# Designing a minibinder against a PTS EIIA type-1 domain

The target is a PTS EIIA type-1 domain-containing protein, part of the family that relays phosphate during bacterial sugar uptake.

Target sequence: MAAQLSEARASIPIRRVICPSGPLLPLPQVPDPVFAGLMMGDGLAIEPLSSTLIAPCDGVISQLARTHHALTLTAANGAQILLHIGIDTVQLGGAGFTALVAQGDSVRQGQALIEVDLDAVARQATSLISMLVIANGEHYQLDERASGLAQAGQTPLLRLHAMHATTT

The binder is a 74-residue helical minibinder, and this is where it begins.

Starting design: DSDDFVRALRALIRRFRGRNERDRIRVLRRIFRQLLENASDADDAEEILDEVAPNFPPEEVPLLRRAFRHFYGF

Backbone model:
């Protein structure tokens, strides 16, 4: 069932997690055991230098956290992408976050999703380190992971390939 | 409806319950994903988590709760 969408689009380059320009980090270096242990999925992290979270690919906003610090986007190949801004930022109760989209919205790569007041968030959050993870990543091989500095709008972050037939 | 979802989650936990860390993480990730797709709000997610948590080894429950706390705040 879920494989129907991924068969025609097995390889989706996720060219931008592109709200922020900034240094990229492997997930094991994130200062949180849930993200560092890949419990939310495999992916990448970034220390953001810019204030707008943008869509890493085309898709549908499948969940938007009530406090607007995180969302999930479902891509055409069925990949469920969690975008989470900062660490423990749910505790800010929405302060510093402005959603530009709603749950159910179709979005295009590069489209602005959430505006972040980085100074306000930095004062209260455990960290500004933000994560892009593939929540259903057991269905995909992640490769071509970027390192170094990301430039908003241009740096490909990783590529997804549909994996051999292990489903649930 | 929520009862059917919880029943399905318990079956998933039993089917993939294993001792190695990779299998445990795989099950926890599926449960987190299923709750993101099926919970209507934070109160619903917390209630479902409380109902399924006893089916996990106690040492796994803190990570599961922390994952939910990141998204829902409880």
């Amino acid at each position: 069932m879920a494989a129907q969408l991924s068969e025609a689009r097995a390889s989706i380059p996720i060219r931008r997690v592109i709200c922020p320009s900034g240094p990229l980090l492997p997930l094991p270096q994130v200062p949180d055991p849930v993200f560092a242990g890949l419990m939310m999925g495999d992916g990448l992290a970034i220390e953001p230098l810019s204030s707008t979270l943008i869509a890493p690919c085309d898709g549908v906003i499948s969940q938007l956290a009530r406090t607007h610090h995180a969302l999930t986007l479902t891509a055409a190949n069925g990949a469920q992408i969690l975008l989470h801004i900062g660490i423990d930022t749910v505790q800010l109760g929405g302060a510093g976050f402005t959603a530009l989209v709603a749950q159910g919205d179709s979005v295009r790569q590069g489209q602005a999703l959430i505006e972040v007041d980085l100074d306000a968030v930095a004062r209260q959050a455990t960290s500004l380190i933000s994560m892009l993870v593939i929540a259903n990543g057991e269905h995909y091989q992640l490769d071509e992971r970027a390192s170094g500095l990301a430039q908003a709008g241009q740096t490909p972050l990783l590529r997804l390939h549909a994996m051999h037939a292990t489903t649930t | 409806d929520s009862d059917d979802f919880v029943r399905a989650l318990r079956a998933l936990i039993r089917r993939f319950r294993g001792r190695n860390e990779r299998d445990r993480i795989r099950v926890l990730r599926r449960i987190f994903r299923q709750l993101l797709e099926n919970a209507s709000d934070a109160d619903d997610a917390e209630e479902i988590l409380d109902e399924v948590a006893p089916n996990f080894p106690p040492e796994e429950v803190p990570l599961l709760r922390r994952a939910f706390r990141h998204f829902y705040g409880f």

Two of its helices, the second and the fourth, do the touching. On helix 2, Leu28, Arg29 and Phe32 lie over the target's Met39 and Met40, while Arg33 pairs with the target's Glu138. Glu37 hydrogen-bonds to the target's Gln80, and the backbone of Leu36 to Gln63. On helix 4, Leu63 covers the target's Pro33 and Met39, Arg66 forms a salt bridge with Asp32, Ala67 rests on Val34, His70 hydrogen-bonds to Asp32, and Phe71 sits among Ala65, Ala70 and Leu82. The structures, and every gain, loss or tie described below, are computed estimates, not measurements.

## 1. Arg30→Tyr with Phe71→Tyr

The first mutant carries two swaps. Arg30, on helix 2, only grazes the target's Glu138; Phe71, on helix 4, rests against the target's Ala65, Ala70 and Leu82. It is this pair whose consequences for binding come first: predicted binding worsens, and the starting design remains the current lead. The model offers no reliable placement for either tyrosine. A hydroxyl brought into the greasy surroundings of Phe71 may be part of the cost, but the pair cannot be separated here.

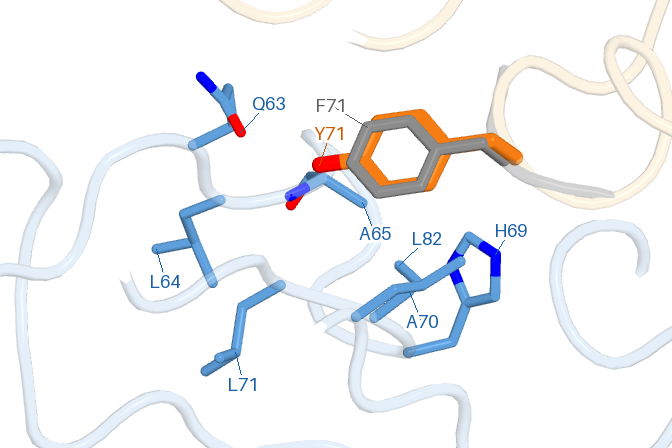
Close-up of Phe71→Tyr, with the old side chain in gray, the new one in orange and target residues including Ala65, Ala70 and Leu82 in blue. Here and below, any dashes link polar atoms that lie close in one sampled model; the discussion ignores those that don't recur across predictions.

## 2. Arg66→Glu with Arg69→Val

Both swaps fall on helix 4. Arg66 makes a salt bridge with the target's Asp32 and lies on Val34; Arg69 has only a marginal contact with Val90. Affinity annotation for the pair: a predicted decline from the current lead, which stays in place. The new contacts cannot be read with confidence. Glutamate would set negative charge against the target's Asp32, a plausible source of repulsion, though the contribution of Arg69→Val remains unknown.

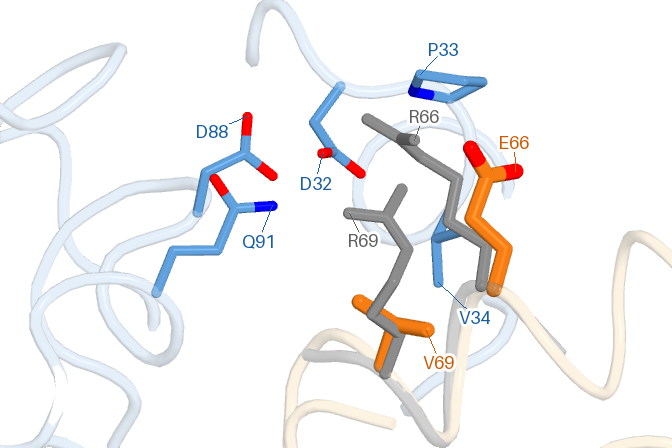
Close-up of Arg66→Glu and Arg69→Val, with the target's Asp32, Pro33, Val34, Asp88 and Gln91.

## 3. Arg33→Leu

Arg33, on helix 2, lies against the target's Gln80 and Asn136 and forms a salt bridge with Glu138. Following this single swap, predicted binding to the target is essentially unaltered, and the current lead is kept. Leucine gives up the salt bridge and the Gln80 contact, holds on to Asn136 and adds Ala135. Perhaps the new nonpolar contact offsets the lost charge pairing.

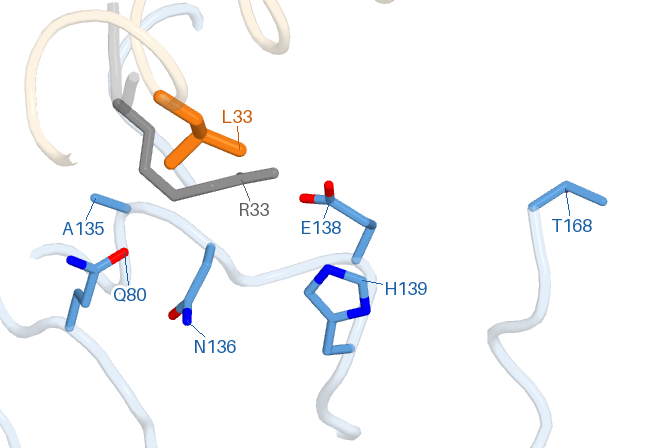
Close-up of Arg33→Leu, with target residues including Gln80, Ala135, Asn136 and Glu138.

## 4. Arg29→Glu with Arg30→Lys

These neighbors sit on helix 2. Arg29 lies over the target's Met39, Met40 and Gly41, while Arg30 merely brushes Glu138. This mutant's affinity is estimated to be far lower than that of the current lead, which is retained. No trustworthy interface emerges for the new side chains. Glutamate is shorter than arginine and reverses its charge, so it may cover the methionines poorly; lysine at 30 keeps the positive charge. Even so, the loss belongs to the pair.

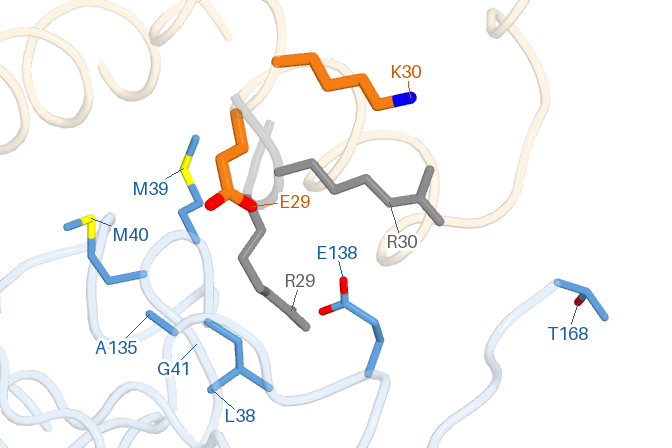
Close-up of Arg29→Glu and Arg30→Lys, with target residues including Met39, Met40, Gly41 and Glu138.

## 5. Arg29→Tyr with Glu37→Lys

Arg29 again starts on the target's Met39, Met40 and Gly41. Glu37, further along helix 2, hydrogen-bonds to the target's Gln80. Together the swaps produce much looser predicted binding than the current lead, which does not change. The mutant's contacts are too uncertain to interpret. One swap removes a positive charge and the other reverses a negative one, and nothing here shows which matters more.

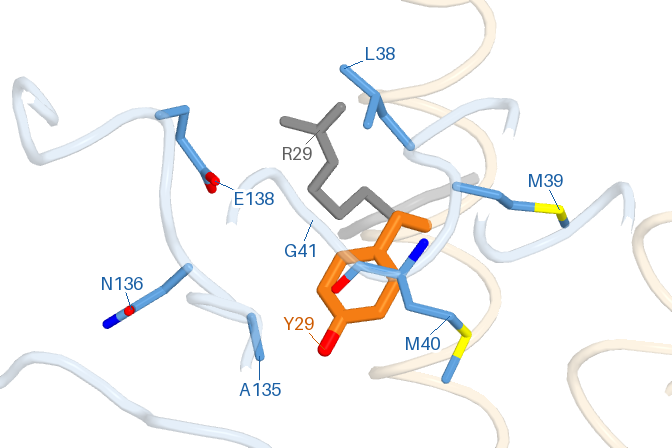
Close-up of Arg29→Tyr, with target residues including Met39, Met40, Gly41 and Glu138.

## 6. Arg29→His with Leu64→Lys

Here the contact of Arg29 with the target's Met39, Met40 and Gly41 is altered along with Leu64, a helix 4 residue that lightly touches Met39. In this model, the swaps appear to leave the binder much worse at binding the target, so the current lead stands. The computed pose is not dependable enough to say what the new residues touch. Histidine reaches less far than arginine, and lysine puts a charge near a nonpolar methionine; either could hurt.

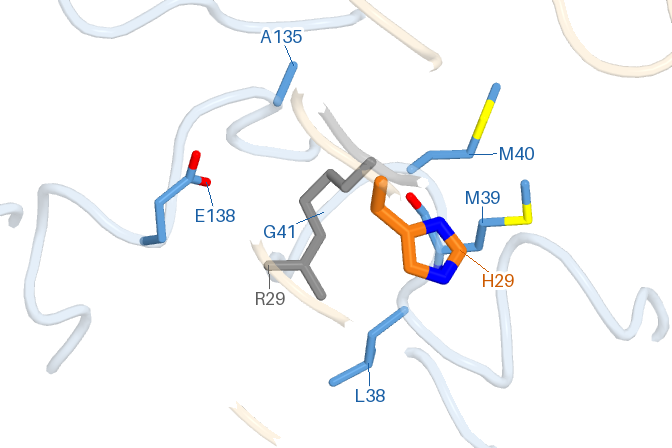
Close-up of Arg29→His, the variant laid onto the earlier design's pose, with target residues including Met39, Met40 and Gly41.

## 7. Arg29→Lys with His70→Arg

Arg29 covers the target's Met39, Met40 and Gly41. His70, on helix 4, hydrogen-bonds to Asp32, lies on Asp32, Val34 and Phe35, and makes backbone hydrogen bonds to His69 and His84. The consequence reported for this mutant is severe: predicted binding worsens greatly, and the current lead is unchanged. The model cannot place the new side chains convincingly. Since lysine keeps the charge at 29 and arginine should not repel Asp32, simple charge arguments do not explain the loss.

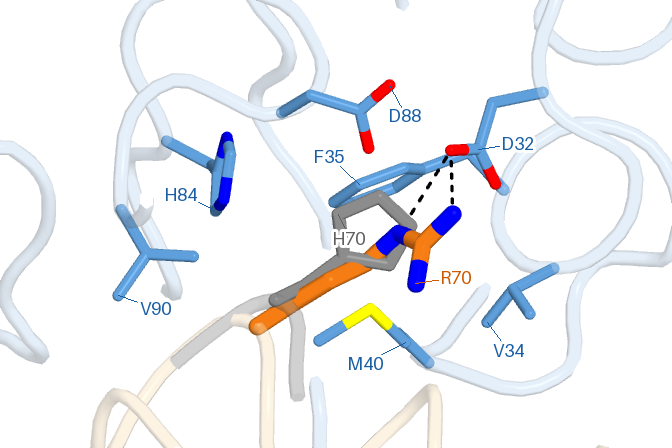
Close-up of His70→Arg, with target residues including Asp32, Val34, Phe35 and His84.

## 8. Arg30→Ser

This swap tests position 30 alone, where arginine has little more than a passing contact with the target's Glu138. Affinity annotation: no real departure from the current lead is predicted, and the lead is not replaced. Serine has no lasting contact with the target. The likely reason is simply that the arginine had little there to lose.

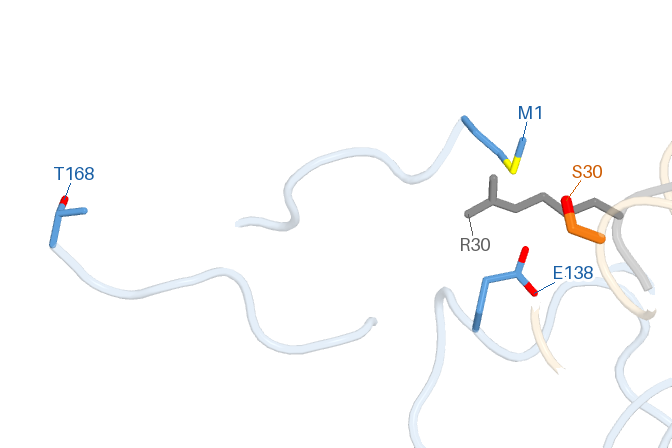
Close-up of Arg30→Ser, with the target's Met1, Glu138 and Thr168.

## 9. Arg33→Lys with Arg66→His

Arg33 pairs with the target's Glu138 and touches Gln80 and Asn136; Arg66 pairs with Asp32 and lies on Val34. Following the two swaps, predicted binding is greatly reduced, and the current lead holds its place. No contacts can be assigned securely. Lysine preserves charge at 33, whereas histidine is shorter than arginine and often uncharged, which could weaken the pairing with Asp32. That remains a guess, because the swaps arrive together.

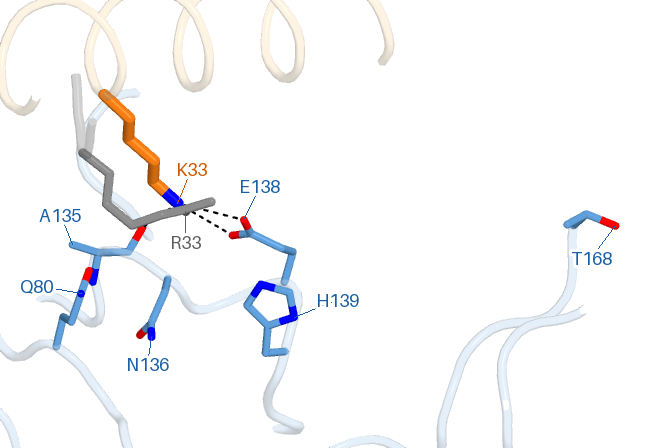
Close-up of Arg33→Lys, with target residues including Gln80, Ala135, Asn136 and Glu138.

## 10. Arg30→Lys with His70→Tyr

Arg30 barely reaches the target's Glu138, while His70 holds Asp32 by a hydrogen bond, lies on Val34 and Phe35, and makes backbone hydrogen bonds to His69 and His84. The mutant's affinity is estimated to be close to that of the current lead, which is kept. Tyr70 retains the Asp32 hydrogen bond and the Val34 and Phe35 contacts, and also lies against Met40 and His84; Lys30 touches nothing steadily. The binder shifts, however, and Arg29 loses Met40 and Gly41 while Arg33 loses Gln80. These gains and losses may roughly cancel.

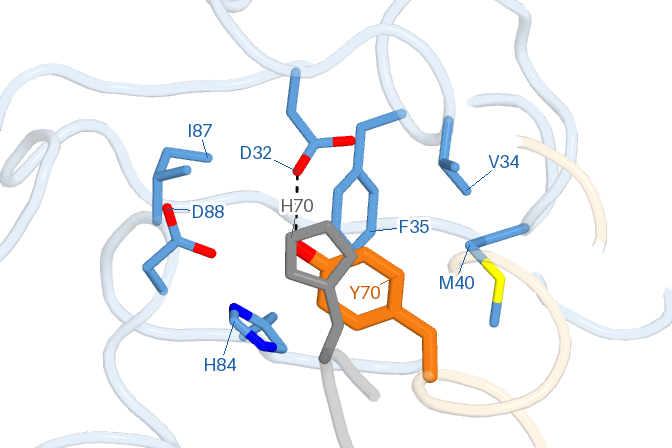
Close-up of His70→Tyr, with target residues including Asp32, Val34, Phe35, Met40 and His84.

## 11. Phe71→Tyr

Now the Phe71 swap stands alone, against the same target residues: Ala65, Ala70 and Leu82. Compared with the current lead, it produces looser predicted binding, and the lead survives. The tyrosine's own contacts are not reliably modelled. Adding a polar hydroxyl to a nonpolar setting is the likeliest problem, and this time no second swap clouds the result.

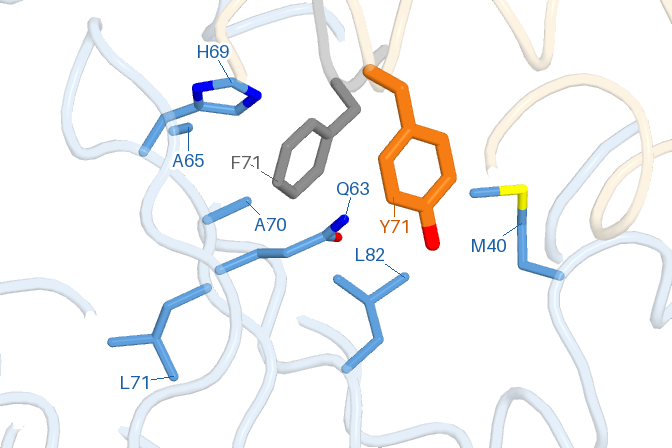
Close-up of Phe71→Tyr on its own, with target residues including Ala65, Ala70 and Leu82.

## 12. Leu36→Glu with Arg66→Tyr

Leu36, on helix 2, makes a backbone hydrogen bond to the target's Gln63. Arg66 supplies the salt bridge to Asp32 and contact with Val34. In this model, the two swaps appear to leave the binder far worse at binding the target, and the current lead persists. The mutant's interface is left unresolved. Tyrosine cannot replace arginine's positive charge beside Asp32, which may contribute, but the share due to Leu36→Glu is unknown.

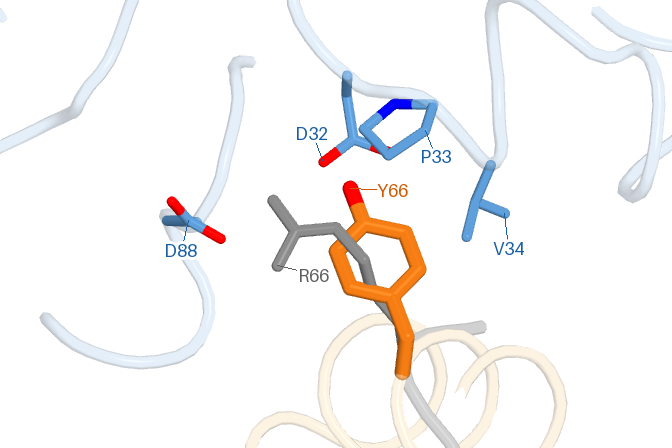
Close-up of Arg66→Tyr, the variant laid onto the earlier design's pose, with the target's Asp32, Pro33, Val34 and Asp88.

## 13. Leu64→Glu

Leu64, on helix 4, has only a slight contact with the target's Met39. It is this lone swap whose consequences are reported here: predicted binding worsens sharply, and the current lead continues. No believable set of contacts is available for the glutamate. A charge in place of a greasy side chain is a poor match for methionine, but so slight a contact does not explain so large a loss.

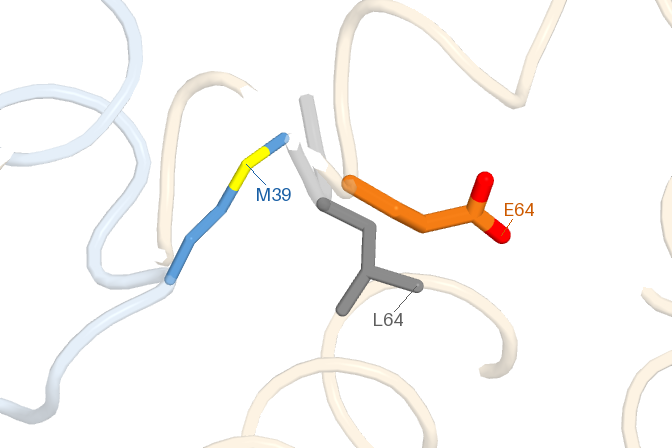
Close-up of Leu64→Glu, with the target's Met39.

## 14. Gly73→Ala

Gly73 lies in the loop after helix 4 and just grazes the target's Val90. Affinity annotation: a predicted improvement over the current lead, so this mutant becomes the new one. Ala73 makes a backbone-to-backbone hydrogen bond with the target's Arg66 and rests on Thr67. Elsewhere, the binder's Arg29 gains a hydrogen bond to the backbone of Met39 and a salt bridge with Glu138, though it loses Met40 and Gly41. Phe32 picks up Met39 as Leu28 releases it. The added methyl may help by giving the loop more to press against the target.

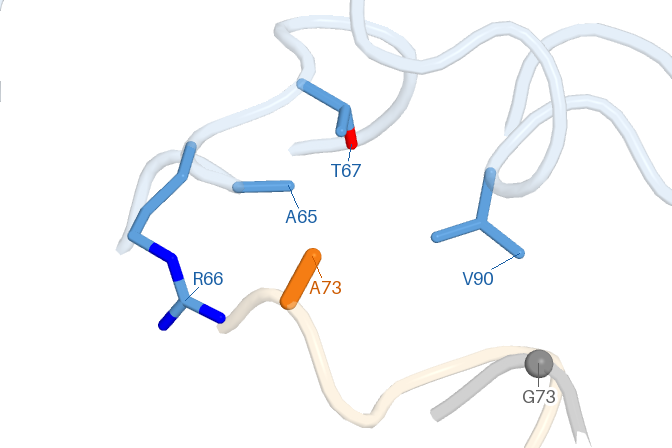
Close-up of Gly73→Ala, the old binder laid onto the new pose, with the target's Ala65, Arg66, Thr67 and Val90.

## 15. Arg66→Lys

In the new lead, the binder's Arg66 forms salt bridges with the target's Asp32 and Asp88 and lies on Asp32, Pro33 and Val34. Following this swap, predicted binding is reduced, so the Ala73 design remains the current lead. Lysine keeps both salt bridges and Val34 but loses its packing on Asp32 and Pro33. Nearby, Arg29 gives up its hydrogen bond to Met39, while Arg33 gains a salt bridge with Glu138. Positive charge alone seems insufficient; arginine's larger end group probably covers this patch better.

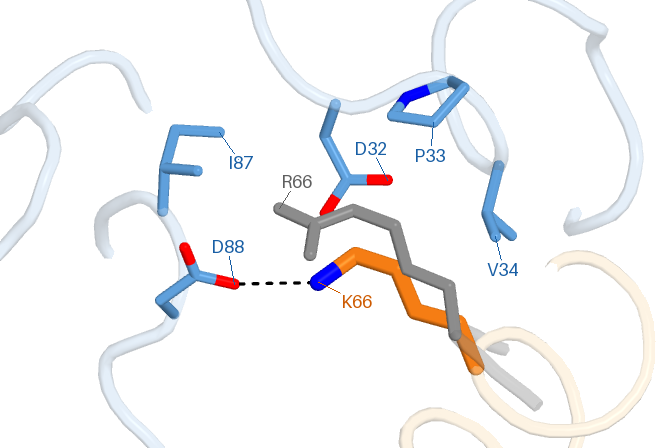
Close-up of Arg66→Lys, with target residues including Asp32, Pro33, Val34 and Asp88.

## 16. Ala67→Met with Phe74→Ile

Ala67, on helix 4, touches the target's Val34 and Met39. Phe74, at the chain's end, lies across Gln63, Leu64, Ala65, Ala70, Leu71 and Leu82. The mutant's affinity is estimated to be higher than that of the current lead, and both swaps are carried forward. Met67 sits on Val34 and Met40, whereas Ile74 has no stable contact at all. Leu28 regains Met39, Arg29 regains Gly41 but loses its polar bonds to Met39 and Glu138, and Phe32 reaches Leu82. Methionine's longer nonpolar side chain may help at 67, but the pair is not separated, and the contacts given up by Phe74 leave the gain only partly explained.

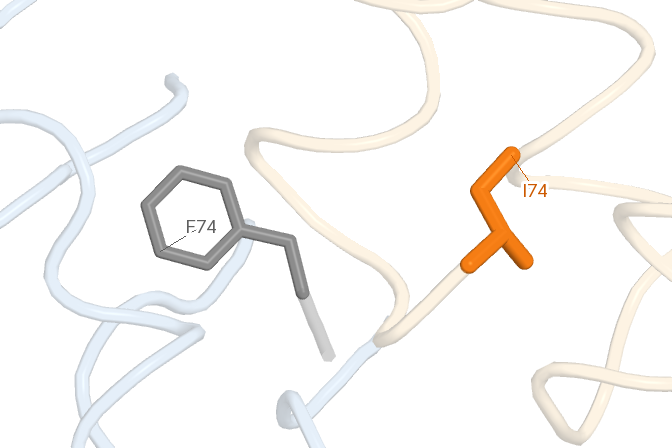
Close-up of Phe74→Ile, the old binder laid onto the new pose, with no target residue close enough to be drawn.

## 17. Arg15→Gly with Ile25→Leu

Arg15, on helix 1, does not touch the target; Ile25, on helix 2, makes faint contact with Gly37 and Leu38. Compared with the current lead, this pair produces tighter predicted binding, and both swaps are adopted. Leu25 now lies on the target's Leu38 and Met39, and Arg29 recovers Met40. Gly15 still touches nothing. The fuller nonpolar contact at 25 is a reasonable explanation, although any effect of Arg15→Gly stays hidden within the pair.

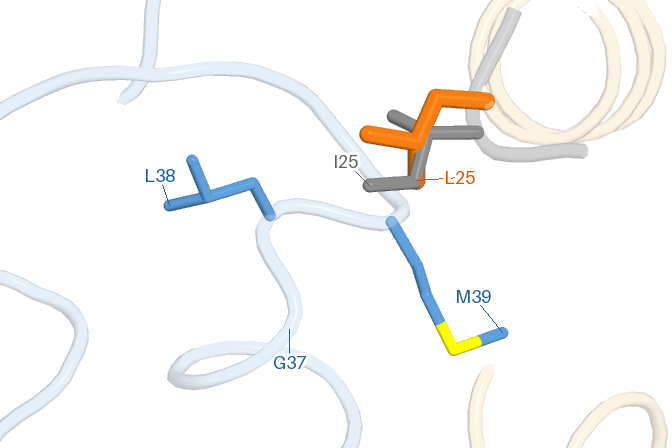
Close-up of Ile25→Leu, with the target's Gly37, Leu38 and Met39.

## 18. Phe71→His

Phe71 now lies against the target's Leu64, Ala65, Ala70 and Leu82. In this model, the swap to histidine appears to leave the binder much worse at binding the target, and it is not adopted. The histidine's contacts cannot be stated with confidence. Like tyrosine here, histidine brings polarity to a nonpolar patch, which probably costs more than its aromatic ring returns.

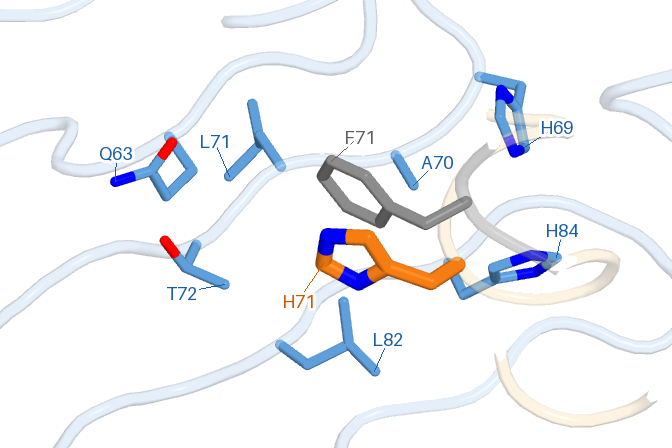
Close-up of Phe71→His, the variant laid onto the earlier design's pose, with target residues including Ala65, Ala70, Leu71 and Leu82.

The overall best is therefore the mutant from section 17, carrying Arg15→Gly, Ile25→Leu, Ala67→Met, Gly73→Ala and Phe74→Ile. It is predicted to bind far better than the starting design.

Final design: DSDDFVRALRALIRGFRGRNERDRLRVLRRIFRQLLENASDADDAEEILDEVAPNFPPEEVPLLRRMFRHFYAI

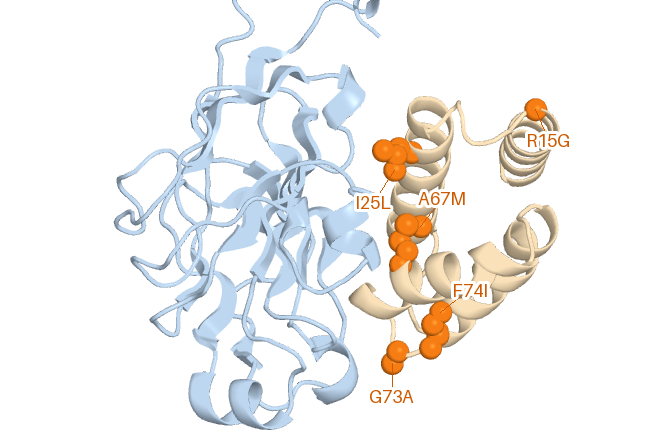
The whole final complex, with the target in pale blue, the binder in pale orange and the side chains that differ from the start as orange spheres.

## What this target wants from a binder

The predictions favor a nonpolar helix 2 face over the target's Leu38, Met39 and Met40, built from Leu25, Leu28 and Phe32, with Leu63 joining from helix 4. Leu28, Phe32 and Leu63 were never varied, so their importance is inferred from contacts alone. Met67 adds to this surface, though its benefit was seen only alongside Ile74, just as that of Leu25 was seen only with Gly15.

Position 71 calls for phenylalanine: tyrosine and histidine each lose ground on their own. Position 66 calls for arginine, facing Asp32 and Asp88. Lysine alone is worse despite keeping the charge, and glutamate, histidine and tyrosine all appear in losing pairs. Arginine at 29 also looks valuable, since every mutant that replaces it falls far behind, but each carries a second swap. At 70, tyrosine is tolerated alongside Lys30, while arginine appears only in a poor pair.

Leu64 should stay nonpolar: glutamate alone is very costly, even though the contacts do not show why. Alanine at 73 is favored over glycine. There is more freedom at 30, where serine is neutral, and at 33, where leucine matches arginine in the starting design. Above all, the predictions advise against polar groups at 71, a negative charge at 64, and giving up arginine at 66.